A helical surface asks a binder to do two things at once: cover its exposed hydrophobic side chains and accommodate the polar and charged ones between them. The site here, on a DUF4168 domain-containing protein from Hymenobacter, mixes tryptophan and aliphatic residues with acids, glutamines, threonines and a histidine. The binder is a nanobody, numbered sequentially rather than by an antibody scheme.

Target sequence: MKAKSYILLAVFALFSTTSVMAGGPGDSPLATRAKTMTQQIAAKTHLNEGQYLKVKQLNLQMLTAVETLKKQRNMDTEAVDKQMAEIQDHYEWDLAAILWPRQMVAYREAKASMTAVNLR

Starting nanobody: DVQLVESGGGLVQPGGSLRLSCAASGDVSSINSMGWYRQAPGKQRELVATINNLGATRYADSVKGRFTISRDNAKNTVYLQMNSLRPEDTAVYYCNAYTLSSSGIFKNYWGQGTLVTVSS

The two are predicted to dock like this:
Amino acid sequence: MKAKSYILLAVFALFSTTSVMAGGPGDSPLATRAKTMTQQIAAKTHLNEGQYLKVKQLNLQMLTAVETLKKQRNMDTEAVDKQMAEIQDHYEWDLAAILWPRQMVAYREAKASMTAVNLR
Amino acid sequence: DVQLVESGGGLVQPGGSLRLSCAASGDVSSINSMGWYRQAPGKQRELVATINNLGATRYADSVKGRFTISRDNAKNTVYLQMNSLRPEDTAVYYCNAYTLSSSGIFKNYWGQGTLVTVSS
């Protein structure tokens, strides 16, 4: 249970560090965050063009799901944590199917490093 | 909405084989993954096997090497080939579809279940 909560926090830390104001006119805030998150993953994993497009779509889907969950009223903390853990699990399962194994190792190392940096 | 129709359950001796089928209909384009869970009397529902849209699979440790999940995308149907069946595999097997809507809502859809009994 606690290990899943730390993994969820690590995913949130990645999302938080990708929330830079880089969007131009016409981009939604979620689309901007998805672009930034994809660029950060690409920098660490060296995505090819086909992988980049798939990861960008996946990131937008995942960020949309997170935002939708945050807007649900009348949910307690445990229910939110469970649903966030479910979102993260499906995201990482789909990501592992897009990335080559070595790229997935690089992703996991980057995620762990971001968690250590963001514990402050 | 998604509808799931299961078939293939029954009575089989230890060491035998069964093949479960689950056909999906309705809003099948929203399906992110499909799979099988099982519930034995007095126990919680547990994951057996799942397959995502990219063809990646997951299995419970207790069934690895004995069960194989596959999908026919043209028919929106998943199959569970169960070999080397054991009495502890006795359970109601439920088909599951995990969907993600365009608005970011994740939902689980369940079939009605099919009983598998492994008994001498």

Every structure and verdict below comes from a prediction model, and nothing is measured at the bench.

At the outset, the nanobody's Ser33 in CDR1 and Thr50, Asn52, Ala56 and Arg58 in CDR2 surround the target's Trp93, while CDR3 reaches the target's Gln61, Thr68, Ile87 and His90. Each mutant is built from, and compared with, the best design so far, which we call the reference. All swaps are in the nanobody.

## Mutant 1: Gly104 to Ile

Gly104 to Ile, in CDR3, is predicted to be harmful. The glycine only grazes the target's Thr64, Ala65 and Thr68, and with isoleucine the model cannot place the nanobody reliably. A β-branched side chain may be too bulky this close to the helix, or may strain the loop.

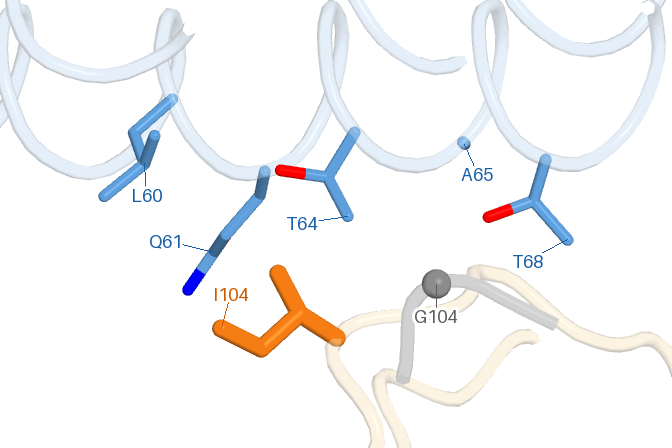
Gly104 to Ile near the target's Gln61, Thr64, Ala65 and Thr68, with the old side chain gray, the new one orange and target residues blue. Only one of the repeated predictions is pictured each time, with dashes for its possible hydrogen bonds; the text counts only contacts that most of the models share.

## Mutant 2: Gly104 to Asp

With Gly104 to Asp, computed binding goes down. Again no dependable pose emerges. The three target residues beside the glycine offer no positive charge for a carboxylate, and since a hydrophobic and an acidic residue both fare poorly, limited room is a plausible common cause.

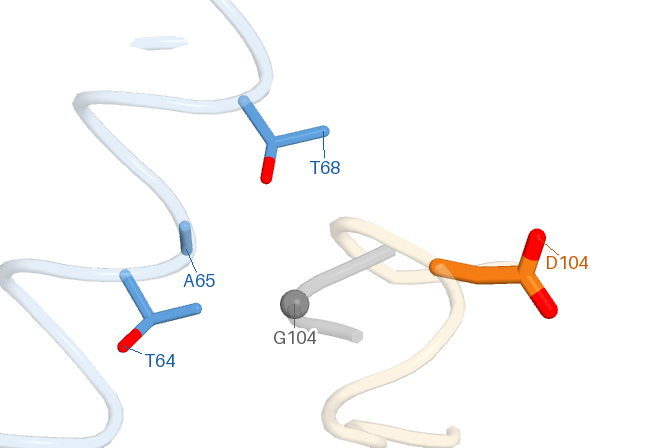
Gly104 to Asp, laid onto the reference pose beside the target's Thr64, Ala65 and Thr68.

## Mutant 3: positions 54, 103 and 104

Leu54 to Arg, Ser103 to Asp and Gly104 to Leu together make the modelled interaction much weaker. In the reference, Leu54 lies against the target's Ala97 and Ile98, and the Ser103 backbone hydrogen-bonds to the target's Thr68. The mutant has no trustworthy placement. Charge on a hydrophobic patch and bulk at 104 are both suspects, but we cannot separate the three swaps.

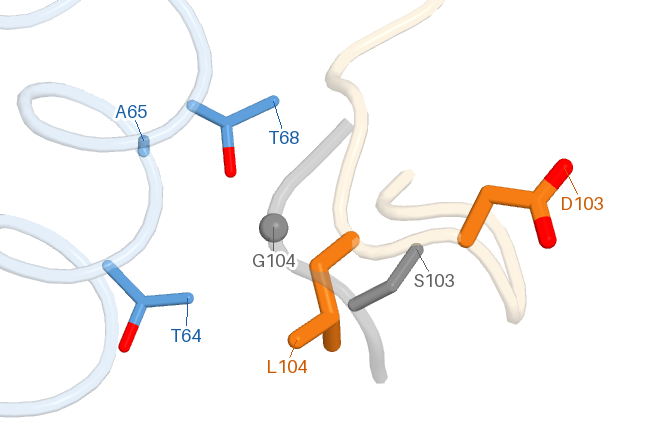
Gly104 to Leu and Ser103 to Asp, laid onto the reference pose near the target's Thr64, Ala65 and Thr68.

## Mutant 4: positions 50 and 105

Thr50 to Asn with Ile105 to Val gives a design that is far more likely to bind, by the model. Asn50 rests against the target's Trp93 as threonine did, and Val105 brushes the target's Thr68 as isoleucine did. These contacts do not explain the gain, and neither swap can claim it alone. Both enter the reference.

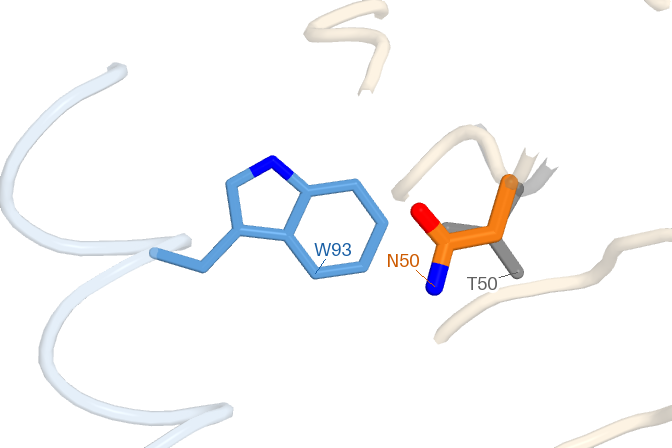
Thr50 to Asn beside the target's Trp93.

## Mutant 5: positions 52, 57 and 100

Computed binding drops sharply with Asn52 to Phe, Thr57 to Ser and Leu100 to Arg. Before the swaps, Asn52 meets the target's Trp93 and hydrogen-bonds to its Asp94, Thr57 skims Trp93, and Leu100 leans on the target's Gln61. Afterwards the pose is uncertain. Phenylalanine cannot make the side-chain hydrogen bonds of an amide, though the other swaps may share the blame.

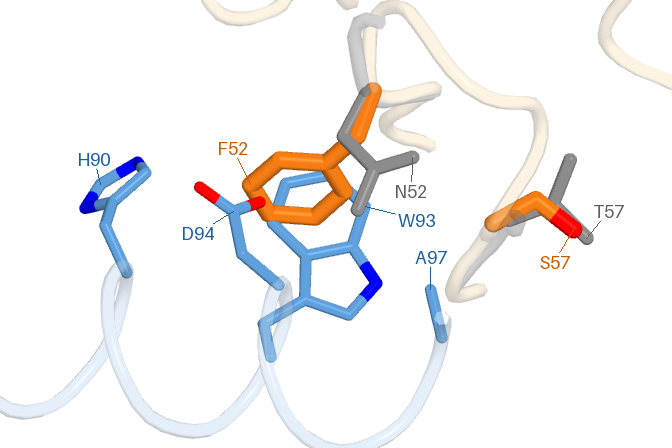
Asn52 to Phe and Thr57 to Ser, laid onto the reference pose near the target's His90, Trp93, Asp94 and Ala97.

## Mutant 6: Ser103 to Lys

Ser103 to Lys is predicted to be harmless, with no real gain. The hydrogen bond to the target's Thr68 comes from the backbone and survives, which probably explains why so different a side chain is tolerated. The reference keeps serine.

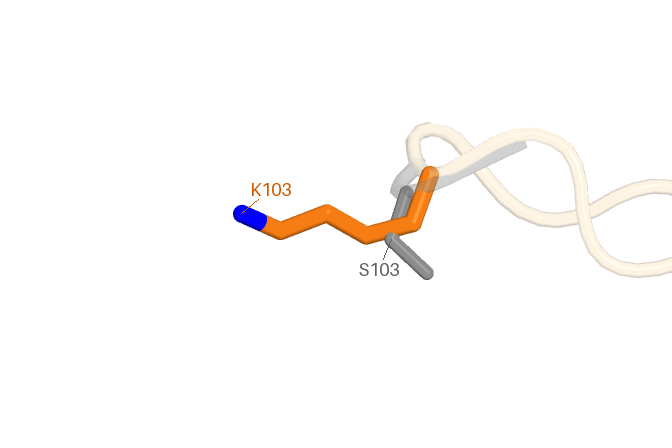
Ser103 to Lys, with no target residue close enough to draw.

## Mutant 7: Ser102 to Arg

Ser102 to Arg leaves the modelled interaction about the same. Serine has no consistent target contact, and arginine just reaches the target's Thr64. The nanobody's Phe106 trades the target's Ala65 for Gln83, and its Tyr98 loses the target's Glu86, to little net effect. The swap is not kept.

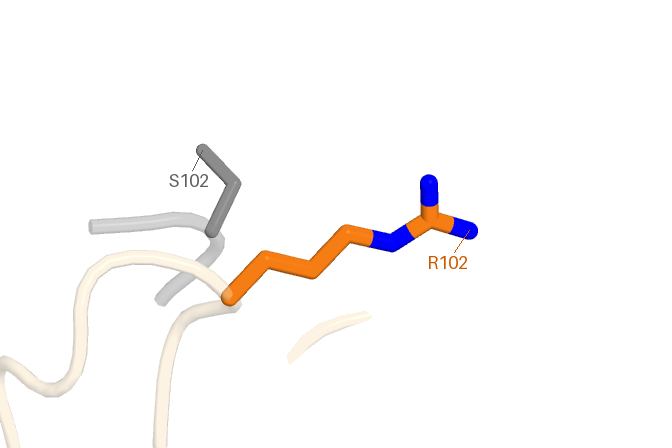
Ser102 to Arg, with no target residue near enough to show.

## Mutant 8: Asn50 to Phe

Asn50 to Phe is predicted to be very harmful. Asparagine sits against the target's Trp93, but with phenylalanine the model finds no convincing complex. Aromatic stacking needs space, and a site that accepts threonine and asparagine may have none for a second ring.

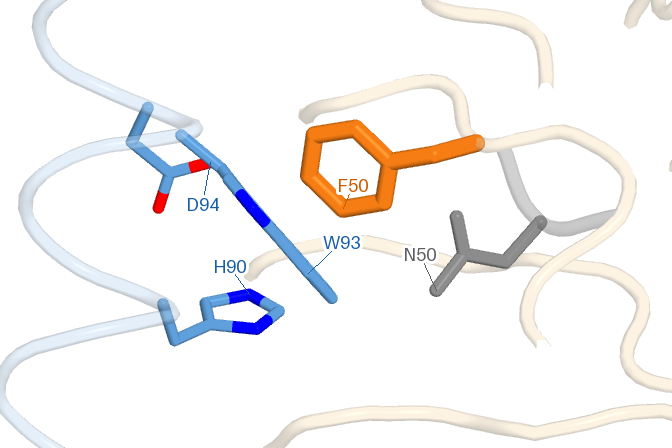
Asn50 to Phe near the target's His90, Trp93 and Asp94.

## Mutant 9: Arg58 to Met

The modelled interaction gets much weaker with Arg58 to Met. Arginine both lies along the target's Trp93 and forms a salt bridge with its Asp89, whereas the mutant has no reliable pose. Methionine retains a long, flexible chain, so the missing guanidinium, suited to both an acid and an aromatic face, is the likely cause.

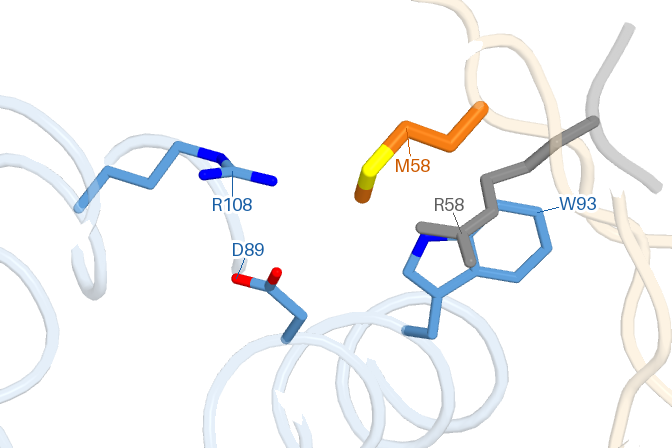
Arg58 to Met near the target's Asp89, Trp93 and Arg108.

## Mutant 10: Gly104 to Ala

Gly104 to Ala raises computed binding. Glycine's glancing contacts give way to real packing against the target's Thr64, although the nanobody's Ser103 loses its backbone bond to the target's Thr68. A methyl group apparently fits where isoleucine and aspartate do not, which argues for a size limit over a strict need for glycine. This becomes the reference.

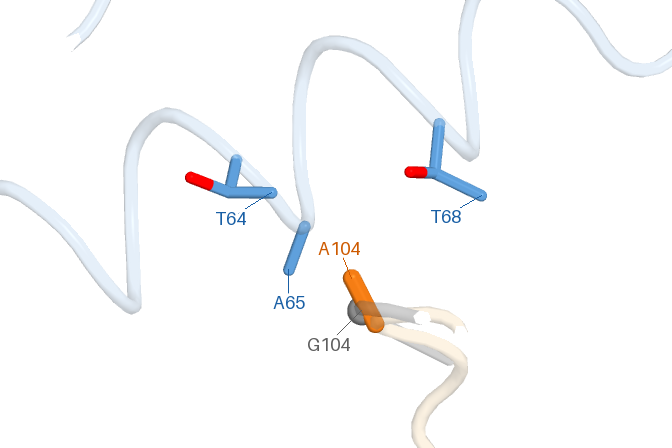
Gly104 to Ala beside the target's Thr64, Ala65 and Thr68.

## Mutant 11: positions 54, 104 and 106

With Leu54 to Tyr, Ala104 back to Gly and Phe106 to Ile, the nanobody is more likely to bind, by the model. Tyr54 covers the target's Asp94, Ala97 and Ile98, as leucine did. Ile106 keeps the target's Ile87 and exchanges Ala65 for Gln83, while Gly104 resumes its light contacts.

The nanobody's Ser103 regains its bond to the target's Thr68, and its Ser33 gains one to the target's His90. These bonds may contribute, but no single swap can be credited. All three carry forward.

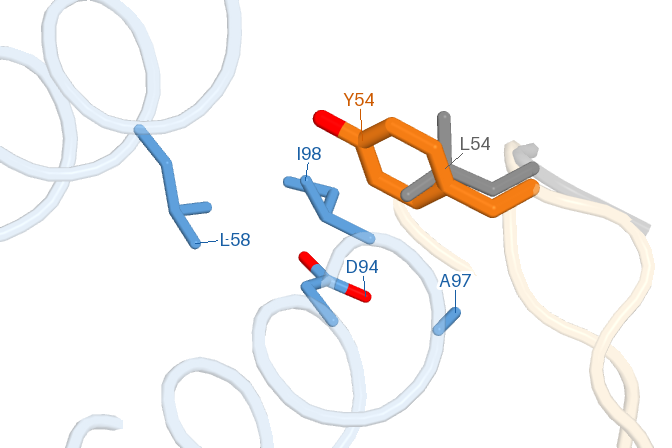
Leu54 to Tyr near the target's Leu58, Asp94, Ala97 and Ile98.

## Mutant 12: Tyr54 to Met

Computed binding hardly moves with Tyr54 to Met. Methionine covers the same target residues, Asp94, Ala97 and Ile98, suggesting that hydrophobic bulk matters more here than a ring. Elsewhere, the nanobody's Asn32 gains a hydrogen bond to Asp94 and its Leu100 loses the target's Gln61. Tyrosine stays.

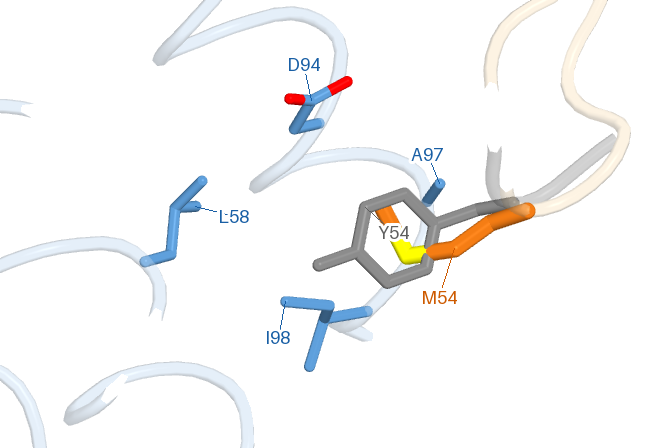
Tyr54 to Met near the target's Leu58, Asp94, Ala97 and Ile98.

## Mutant 13: Leu100 to Gln

Leu100 to Gln is predicted to be helpful. Glutamine preserves leucine's packing against the target's Gln61 and adds a hydrogen bond to that residue's backbone, while the nanobody's Ser33 settles against the target's His90. A polar tip on a similarly sized side chain seems to suit this spot, and Gln100 joins the reference.

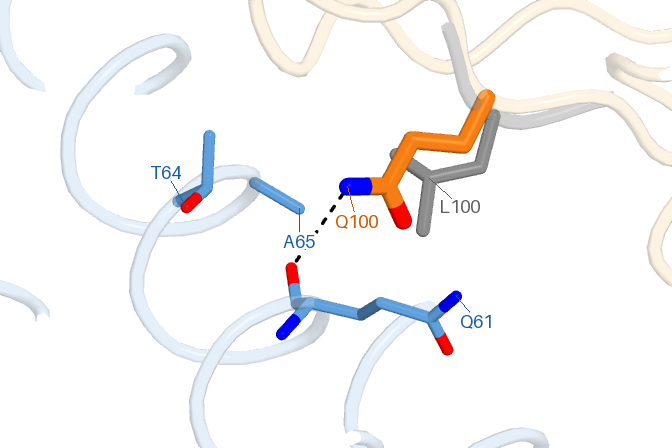
Leu100 to Gln near the target's Gln61, Thr64 and Ala65.

## Mutant 14: positions 54, 106 and 108

Tyr54 to Arg, Ile106 to Glu and Asn108 to Pro make the nanobody far less likely to bind, by the model. In the reference, Tyr54 covers the target's Asp94, Ala97 and Ile98, Ile106 meets its Ala65 and Ile87, and Asn108 hydrogen-bonds to its Glu86.

The mutant docks differently. Arg54 pairs with the target's Asp89, Glu106 with the target's Arg108 and Lys111, and Pro108 touches the target's Val105. The new salt bridges apparently cannot make up for the abandoned contacts, though each swap's share is unknown.

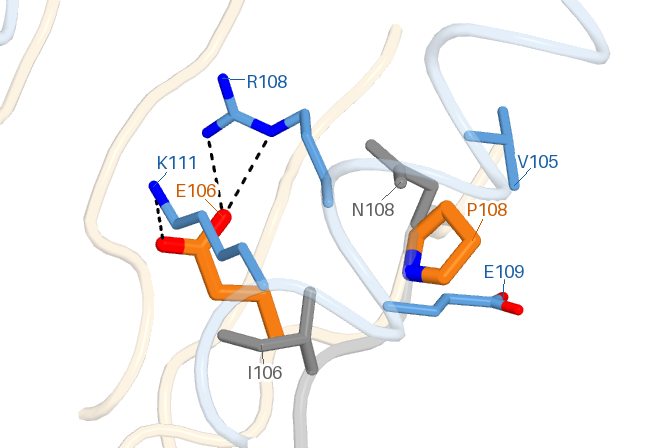
Ile106 to Glu and Asn108 to Pro, with the old binder laid onto the new pose near the target's Val105, Arg108, Glu109 and Lys111.

## Mutant 15: Asn52 to Tyr

The modelled interaction gets weaker with Asn52 to Tyr. Tyrosine contacts the target's His90 and Trp93 but gives up asparagine's hydrogen bond to Asp94. The backbones of the nanobody's Asn53 and Tyr54 now bond to that acid, and Tyr54 reaches the target's Lys54. However, the nanobody's Ser33 and Asn50 both lose Trp93, and Ser33 stops packing against His90. The ring seems to displace its neighbours.

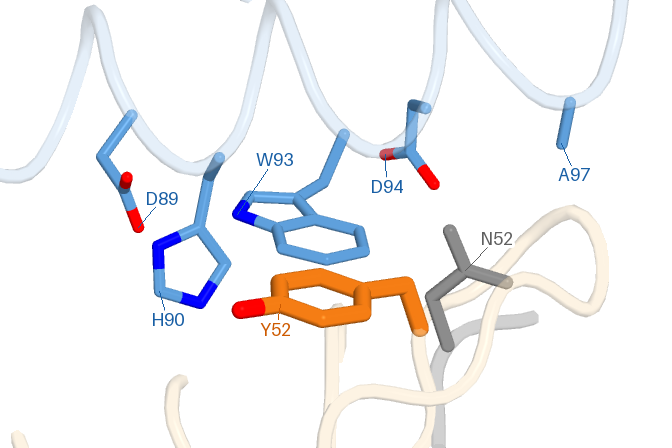
Asn52 to Tyr near the target's Asp89, His90, Trp93, Asp94 and Ala97.

## Mutant 16: Ser102 to Tyr

Ser102 to Tyr is predicted to be neutral. Either residue only brushes the target's Thr64, and the nanobody's Ile106 picks up packing and a backbone hydrogen bond with the target's Gln83 to no clear benefit. As with arginine, the side chain probably lies mostly outside the interface. Serine remains.

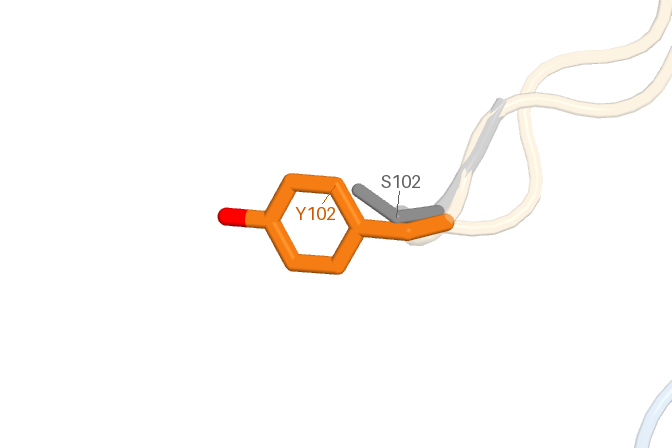
Ser102 to Tyr, with no target residue close enough to appear.

## What the target wants

The best design is mutant 13, which differs from the start at Asn50, Tyr54, Gln100, Val105 and Ile106. Its interface is confidently modelled, and it is predicted to be far more likely to bind than the starting nanobody.

Final nanobody: DVQLVESGGGLVQPGGSLRLSCAASGDVSSINSMGWYRQAPGKQRELVANINNYGATRYADSVKGRFTISRDNAKNTVYLQMNSLRPEDTAVYYCNAYTQSSSGVIKNYWGQGTLVTVSS

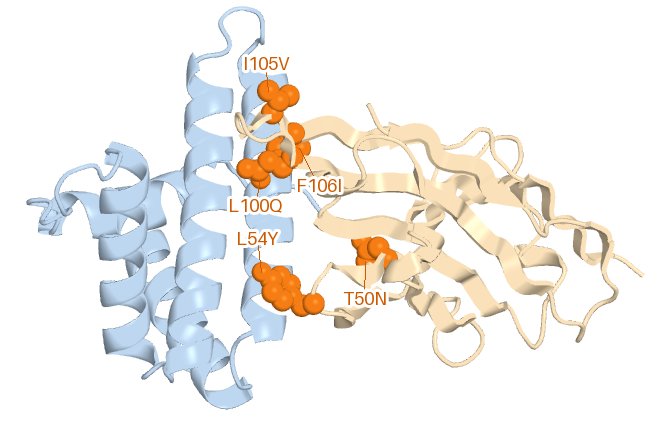
The final complex, with the target pale blue, the nanobody pale orange and side chains that differ from the start as orange spheres.

The predictions favor surrounding the target's Trp93 with compact residues, the nanobody's Ser33, Asn50, Asn52 and Ala56, together with Arg58. Three of these also engage polar target residues: Ser33 with His90, Asn52 with Asp94 and Arg58 with Asp89. Position 54 takes a sizeable, largely hydrophobic side chain, such as tyrosine or methionine, over the target's Ala97 and Ile98.

In CDR3, the model favors glutamine at 100 for the target's Gln61, and glycine or alanine at 104. The best design also sets a hydrophobic residue at 106 against the target's Ile87, Tyr98 against its Glu86 and His90, and Asn108 in a hydrogen bond with Glu86, although none of these is tested alone. Positions 102 and 103 tolerate the larger side chains tried, without predicted gain.

The predictions argue against aromatic rings at 50 or 52, removing the charge of Arg58, and going beyond alanine in size at 104. Charges at 54 and 106 also look risky, though that evidence comes only from combined swaps.